The target was a pyridoxamine 5'-phosphate oxidase family protein from Streptomyces.

Target sequence: MVQNDAFRALDRQECLRLLAKVPVGRVVYTRQALPAVLPVNFVLDTDASVLLCTSAASELARAIDGVVVAFEGDELDPVTRSGWSVVVTGRAAVVTDSAEHERLSRSGPTSWMPMRDEVFVRITSEMVTGRELTGTRTTM

Starting minibinder sequence: MTREEFLEEMSERMQKVLDSGSAKDAEEFLKILREKAKENGMSEEDVQIVALMFAVQAMMQGFLS

Co-folded model of the target and the binder:
């Protein structure tokens, strides 16, 4: 018998610590009244905002600038059936300050796909929640 | 109440709903969210921040369970 009562709510600090361990997450947003999900490389900035990188040719930056979005990161182990998922929601904004853009170009997120005209988007961490699944027992 | 207090309260309520896994409780949560936001003068953006959080967390819980 498998029991799945090991879900544990994570506090903000735990959530941010876990997010820092993975290089890819997913932006969840509305595109033409339908949900859209896009994997992105990201880092956390010092204020716990989510910084992601995309190209100027991409519709993502234009679609989410000034809009409330979600960002989800996780690490799941299918063998142990354990892991965590963290969600951040908040307003996304394209980084327009040139000094900030240059700083992010040096030390911010890097897309796994080549691109020439980097655009950075900041998602303010207005709300952060997460849940941890501690491995289920395989024998009872 | 402040915006921070509102978001924290909704987070706590949301966690209880996710713990129960009840579709009835999920529907009630979304109703309470809108009612509480109106009562406390929260913006539509504040409602979206919470509602989107709940939608994504609920999907992730369903995927894992």
């Amino acid at each position: 018998m498998v029991q799945n009562d090991a879900f544990r709510a994570l506090d903000r600090q735990e959530c941010l610590r876990l997010l820092a361990k993975v290089p890819v997450g997913r932006v969840v947003y509305t595109r033409q009244a339908l949900p859209a999900v896009l994997p992105v490389n990201f880092v956390l900035d010092t204020d716990a905002s989510v910084l992601l990188c995309t190209s100027a040719a991409s519709e993502l930056a234009r679609a989410i600038d000034g809009v409330v979005v979600a960002f989800e990161g996780d690490e799941l182990d299918p063998v142990t059936r354990s892991g965590w998922s963290v969600v951040v929601t908040g307003r996304a904004a394209v980084v327009t300050d040139s000094a900030e853009h240059e700083r992010l170009s040096r030390s911010g997120p890097t897309s796994w796909m080549p691109m020439r005209d980097e655009v950075f988007v900041r998602i303010t961490s207005e709300m952060v929640t997460g849940r941890e699944l501690t491995g289920t027992r395989t024998t009872m | 109440m402040t915006r921070e207090e509102f978001l924290e309260e909704m987070s706590e309520r949301m966690q209880k709903v996710l713990d129960s896994g009840s579709a009835k409780d999920a529907e009630e949560f979304l109703k309470i969210l809108r009612e509480k936001a109106k009562e406390n003068g929260m913006s539509e953006e504040d409602v979206q921040i919470v509602a989107l959080m709940f939608a994504v967390q609920a999907m992730m819980q369903g995927f894992l369970s």

All structures and outcomes described here came from computation, and no affinity was measured.

The first mutant, V50W, was predicted to bind far more weakly than the starting design. V50, on the binder's third helix, had rested against target M127, and with tryptophan there the binder could not be placed reliably. The indole ring was probably too large for the space.

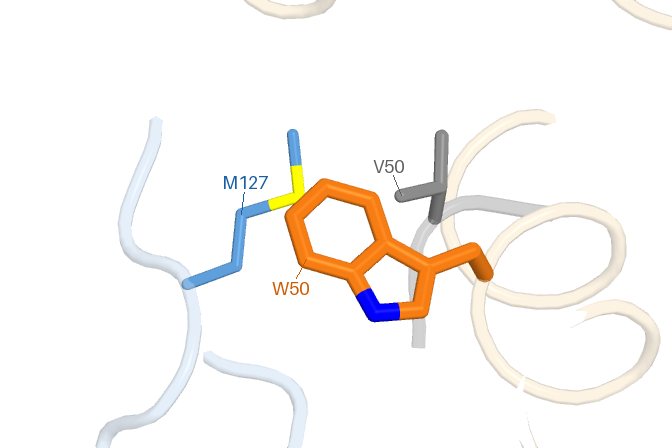
V50W overlaid on the earlier pose beside target M127, with the old side chain gray, the new one orange and target residues blue. Here and below, any dashes link polar atoms that lie close in one sampled model; the text follows the consensus of the predictions, so the two can differ.

With S11A+M14I, in the first helix, predicted affinity rose. Position 11 only grazed target M127 and T129, whether serine or alanine, while M14 had packed against T129 and I14 merely brushed M127. These contacts did not explain the gain. Alanine may have steadied the helix, but neither replacement could be credited separately. Both were carried forward in the best design so far.

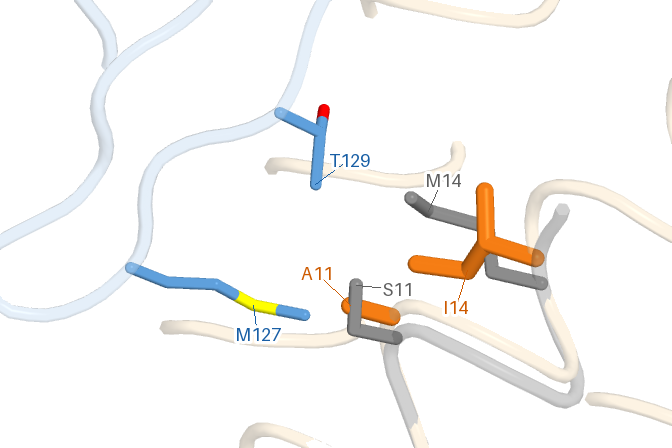
S11A+M14I with target M127 and T129.

L64M left predicted affinity essentially unchanged and was not kept. Near the end of the third helix, leucine had touched target F7, L76 and L133. Methionine, similarly hydrophobic, retained F7 and L76, suggesting that the L133 contact was dispensable.

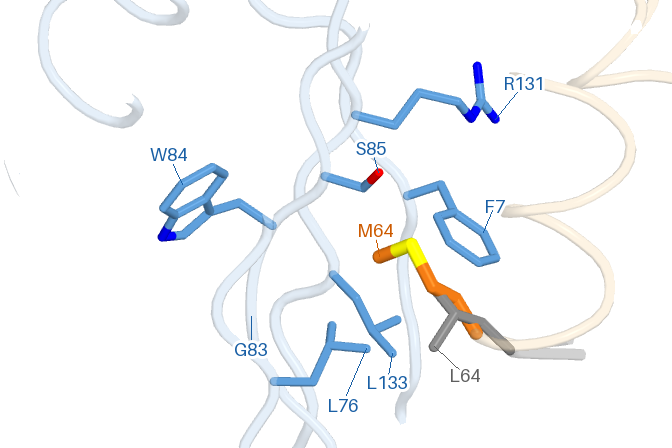
L64M with target residues including F7, L76 and L133.

M53A+M60K was predicted to bind about as tightly as the best design so far and was not adopted. In the third helix, M53 had spread across target strand residues V87, V88, T89, M127, V128 and T129, whereas alanine reached only T89 and M127. M60 had lain against target E72; lysine kept that contact, added S85 and formed salt bridges with E72 and D74. Smaller contacts shifted elsewhere too. Pairing a positive charge with this acidic patch may have offset the lost packing, although the effects were not separated.

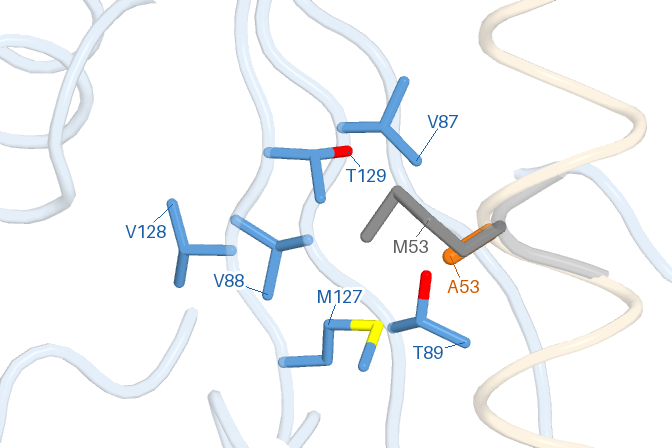
M53A with target V87, V88, T89, M127, V128 and T129.

Predicted affinity fell sharply with R3M+D19N. In the first helix, R3 had formed a salt bridge with target E126, while D19 had formed one with target R131 and a backbone hydrogen bond with target N4. The mutant had no dependable pose. Both replacements removed a charge, so these ion pairs may have helped to orient the helix.

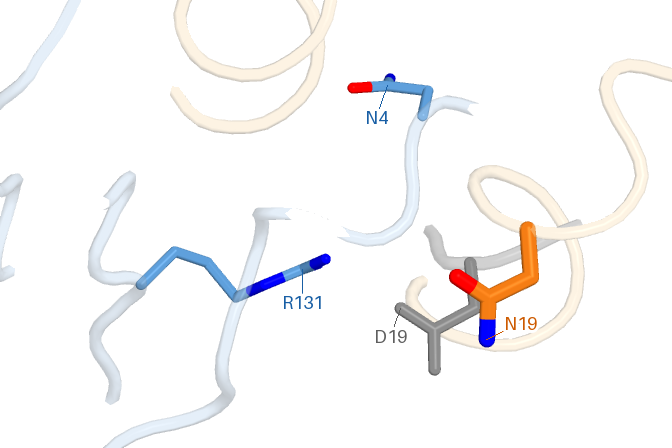
D19N with target N4 and R131.

L7D+M53K was also predicted to bind much more weakly, and its placement was uncertain. Binder L7, in the first helix, had lightly touched target E126 and M127. Aspartate would have brought a like charge near E126, and lysine would have put a charge on the largely nonpolar patch covered by M53. Either could have been responsible.

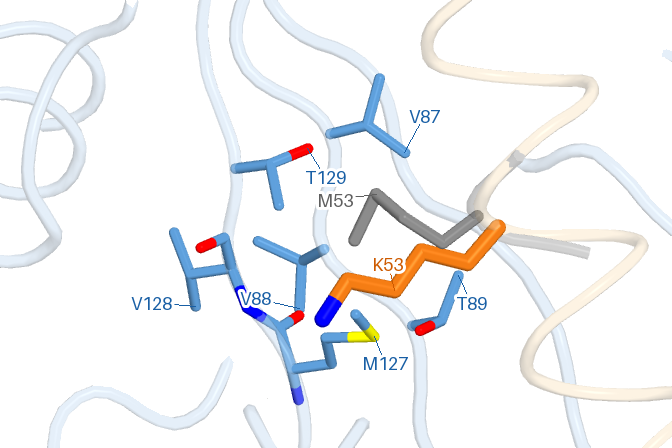
M53K overlaid on the earlier pose with target V87 to T89 and M127 to T129.

For L7W, predicted affinity dropped steeply. Where leucine had made only glancing contact, tryptophan packed against target E126 and M127 and hydrogen-bonded to the E126 backbone. The added contacts did not account for the loss, though accommodating the ring may have strained the binder.

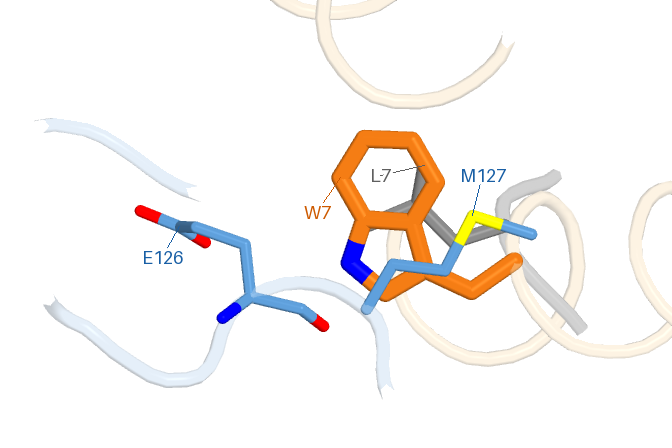
L7W with target E126 and M127.

I49V brought a large fall in predicted affinity. I49, in the third helix, had packed against target V68, T89, E126 and M127, with a backbone hydrogen bond to T89. Valine retained all but the E126 contact. Binder Q48 also left target V68, while binder V56 and M60 gained contacts. The penalty was surprisingly large for one methyl group, suggesting that this site needed to be filled precisely.

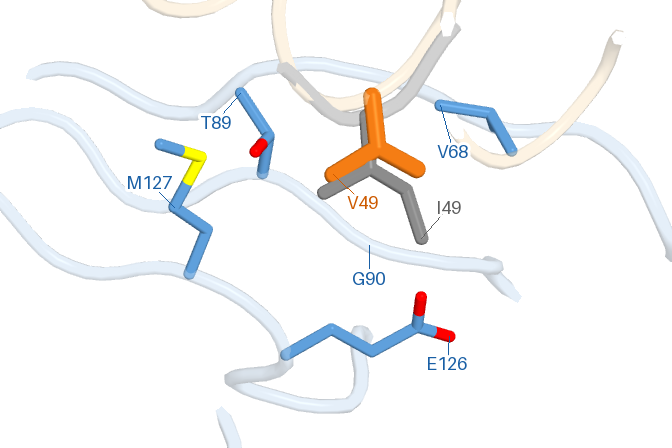
I49V with target V68, T89, G90, E126 and M127.

The mutant I49E+L52I was predicted to bind far more weakly. L52, a helical turn beyond I49, had covered target V68, V69, A70 and T89, and no convincing complex was obtained once both were replaced. Glutamate would have partly buried a negative charge near target E126, and isoleucine's branching may have fitted poorly at position 52. Their separate costs remained unknown.

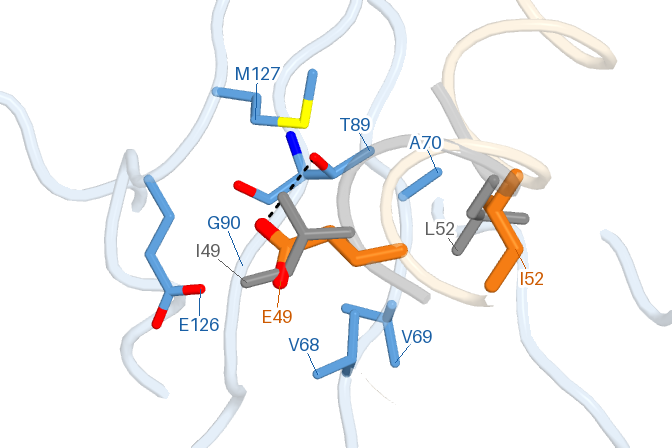
I49E+L52I with target residues including V68, A70, T89, E126 and M127.

D19K lowered predicted affinity. The aspartate's salt bridge to target R131 and backbone hydrogen bond to target N4 disappeared, and lysine found no lasting partner. Together with the earlier mutant containing D19N, this suggested that a negative charge was preferred opposite R131.

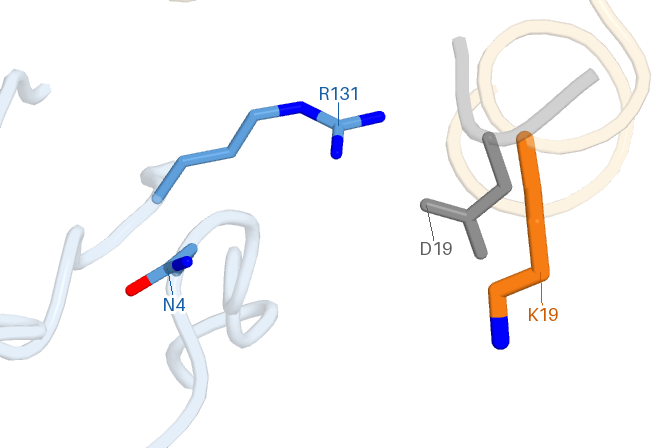
D19K with target N4 and R131.

With M53F, the binder was predicted to bind much more weakly. Methionine's broad contact with the target strands around T89 and M127 gave way to an unreliable pose. Phenylalanine was hydrophobic too, but its rigid ring probably could not follow the surface as a flexible chain did.

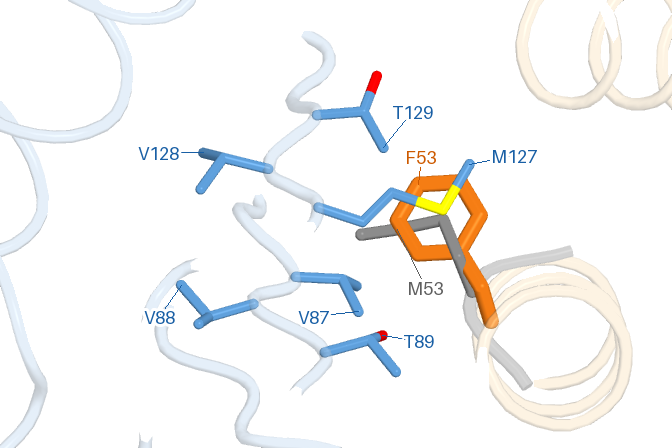
M53F with target V87 to T89 and M127 to T129.

Predicted affinity likewise fell a long way for M53P, which could not be positioned with any certainty. Proline lacked methionine's reach across the target strands and, having no backbone amide hydrogen, probably disrupted the third helix as well.

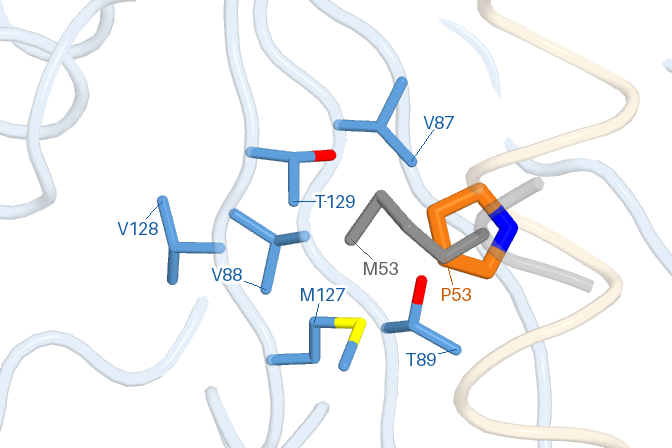
M53P with target V87 to T89 and M127 to T129.

I14A+L64M was predicted to bind more weakly. Alanine lost the light contact of I14 with target M127, and M64 kept target F7 but not L76 or L133. Binder I49 also lost its hydrogen bond to target T89, and binder M53 withdrew from target V87 and V88. Because L64M alone had been neutral, the loss pointed to I14A or to the combination; isoleucine may have supported the binder's fold.

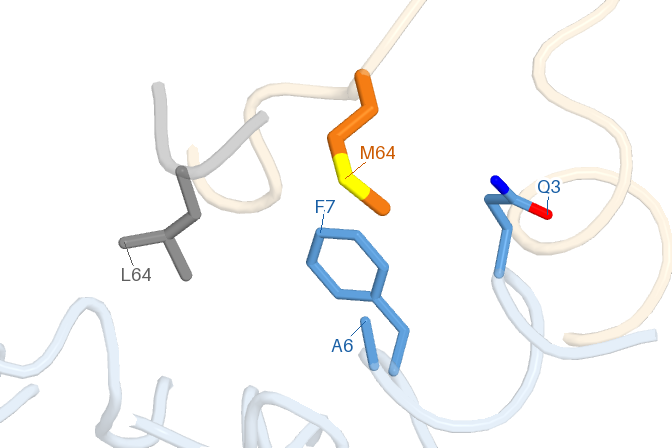
L64M, with the old binder overlaid on the new pose, beside target Q3, A6 and F7.

M53I caused a steep decline in predicted affinity. The packing of M53 across the target strands was replaced by no well-defined binding mode. Isoleucine matched methionine in size but branched near the backbone. Since alanine had been tolerated, at least alongside M60K, the site seemed to accept an empty space more readily than an ill-shaped or charged occupant.

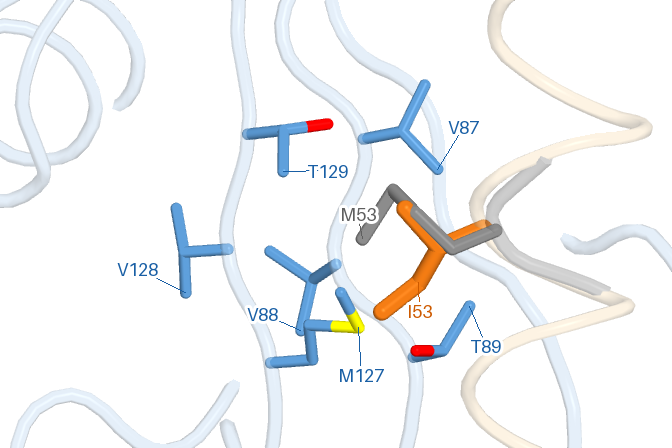
M53I overlaid on the earlier pose with target V87 to T89 and M127 to T129.

With L52A, predicted affinity fell. Alanine kept target T89 but no longer reached V68, V69 or A70. Further along the helix, binder Q57 lost its contact with target V87 and its hydrogen bond to the T129 backbone, and binder L64 left target L76. Leucine's nonpolar bulk therefore appeared to help seat the whole helix.

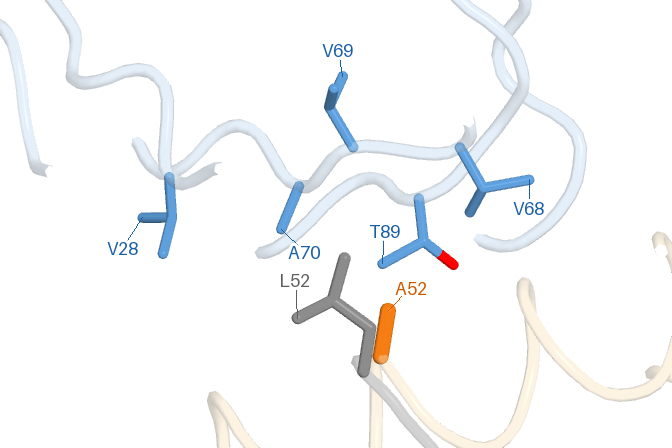
L52A with target V28, V68, V69, A70 and T89.

Q48I+Q57Y was predicted to bind far more weakly, without a trustworthy pose. In the third helix, Q48 had touched target V68, while Q57 had packed against target V87 and hydrogen-bonded to both the side chain and backbone of T129. Tyrosine was unlikely to reproduce the amide's bonding geometry, but a cost from Q48I could not be excluded.

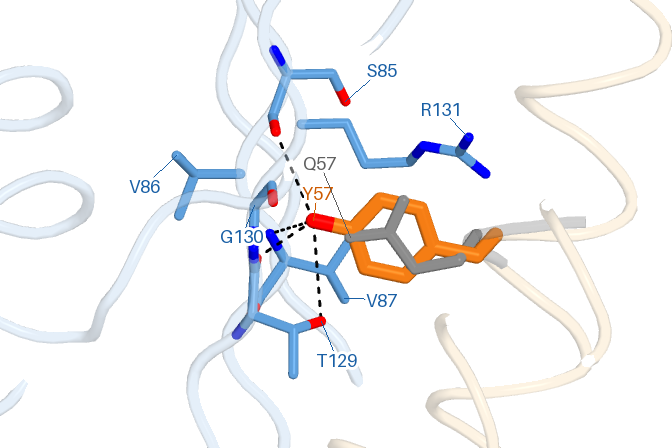
Q57Y with target residues including V87, T129 and R131.

V50F sharply reduced predicted affinity. As with tryptophan, replacing the valine that lay against target M127 left the binder's position unresolved. The two aromatic mutants together suggested that there was little spare room here.

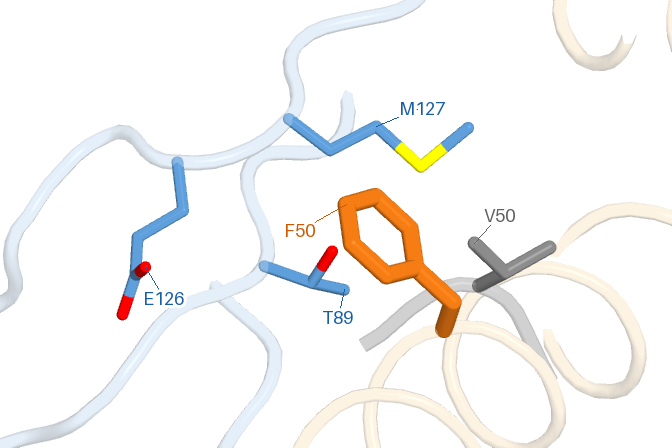
V50F overlaid on the earlier pose with target T89, E126 and M127.

The Q15H mutant was predicted to bind more tightly. In the first helix, glutamine had touched target loop residue A9 and hydrogen-bonded to target R131. Histidine preserved both interactions and also packed against R131, plausibly because its flat ring could lie along the arginine while still accepting a hydrogen bond. Q15H joined S11A+M14I in the best design so far.

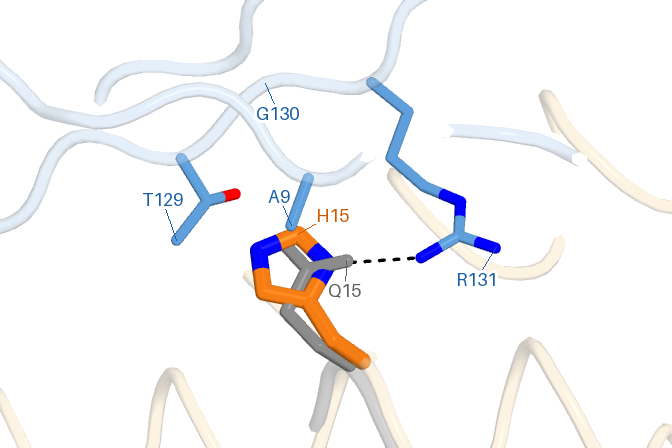
Q15H with target A9, T129, G130 and R131.

E28K made no appreciable difference to predicted affinity and was not retained. Neither glutamate nor lysine at this second-helix position made steady contact with the target, which probably explained why reversing the charge mattered so little.

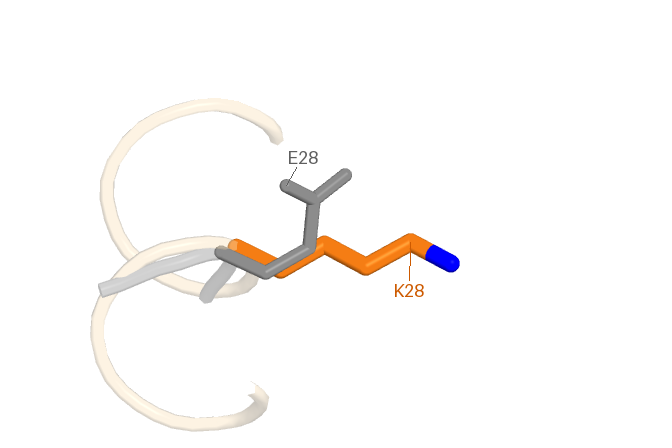
E28K, with no target residue close enough to be drawn.

The best design overall carried S11A+M14I+Q15H. It had a confidently modelled interface and was predicted to bind far more tightly than the starting design.

Final sequence: MTREEFLEEMAERIHKVLDSGSAKDAEEFLKILREKAKENGMSEEDVQIVALMFAVQAMMQGFLS

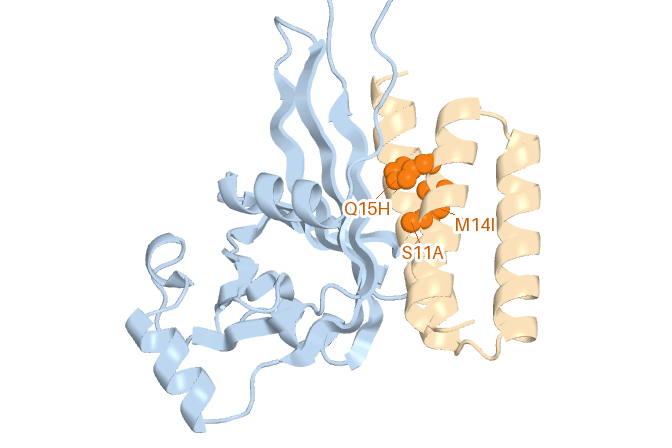
The final complex, with the target pale blue, the binder pale orange and side chains differing from the start shown as orange spheres.

Taken together, the predictions favored a third helix lying across the target's strands on closely fitted aliphatic side chains: isoleucine at 49 against V68, T89 and M127, a compact valine at 50 beside M127, leucine at 52 over V68 to A70, and flexible methionine at 53 between V87 and T129. Around this core, the favored design kept polar partners, with binder Q57 hydrogen-bonding to target T129, binder R3 paired with target E126, and binder H15, D19 and Q61 engaging target R131. The support for R3 and Q57 came from paired replacements, and Q61 was never varied. Alanine at 11 and isoleucine at 14 were favored together, positions 28 and 64 tolerated the replacements tried, and lysine at 60, facing target E72 and D74, remained a possibility untested alone.

The predictions disfavored aromatic rings at binder positions 7, 50 and 53, isoleucine or proline at 53, shorter side chains at 49 and 52, a positive charge at 19 and, less certainly, charges within the nonpolar core. On this surface, matching shape and charge appeared to matter more than adding bulk or contacts.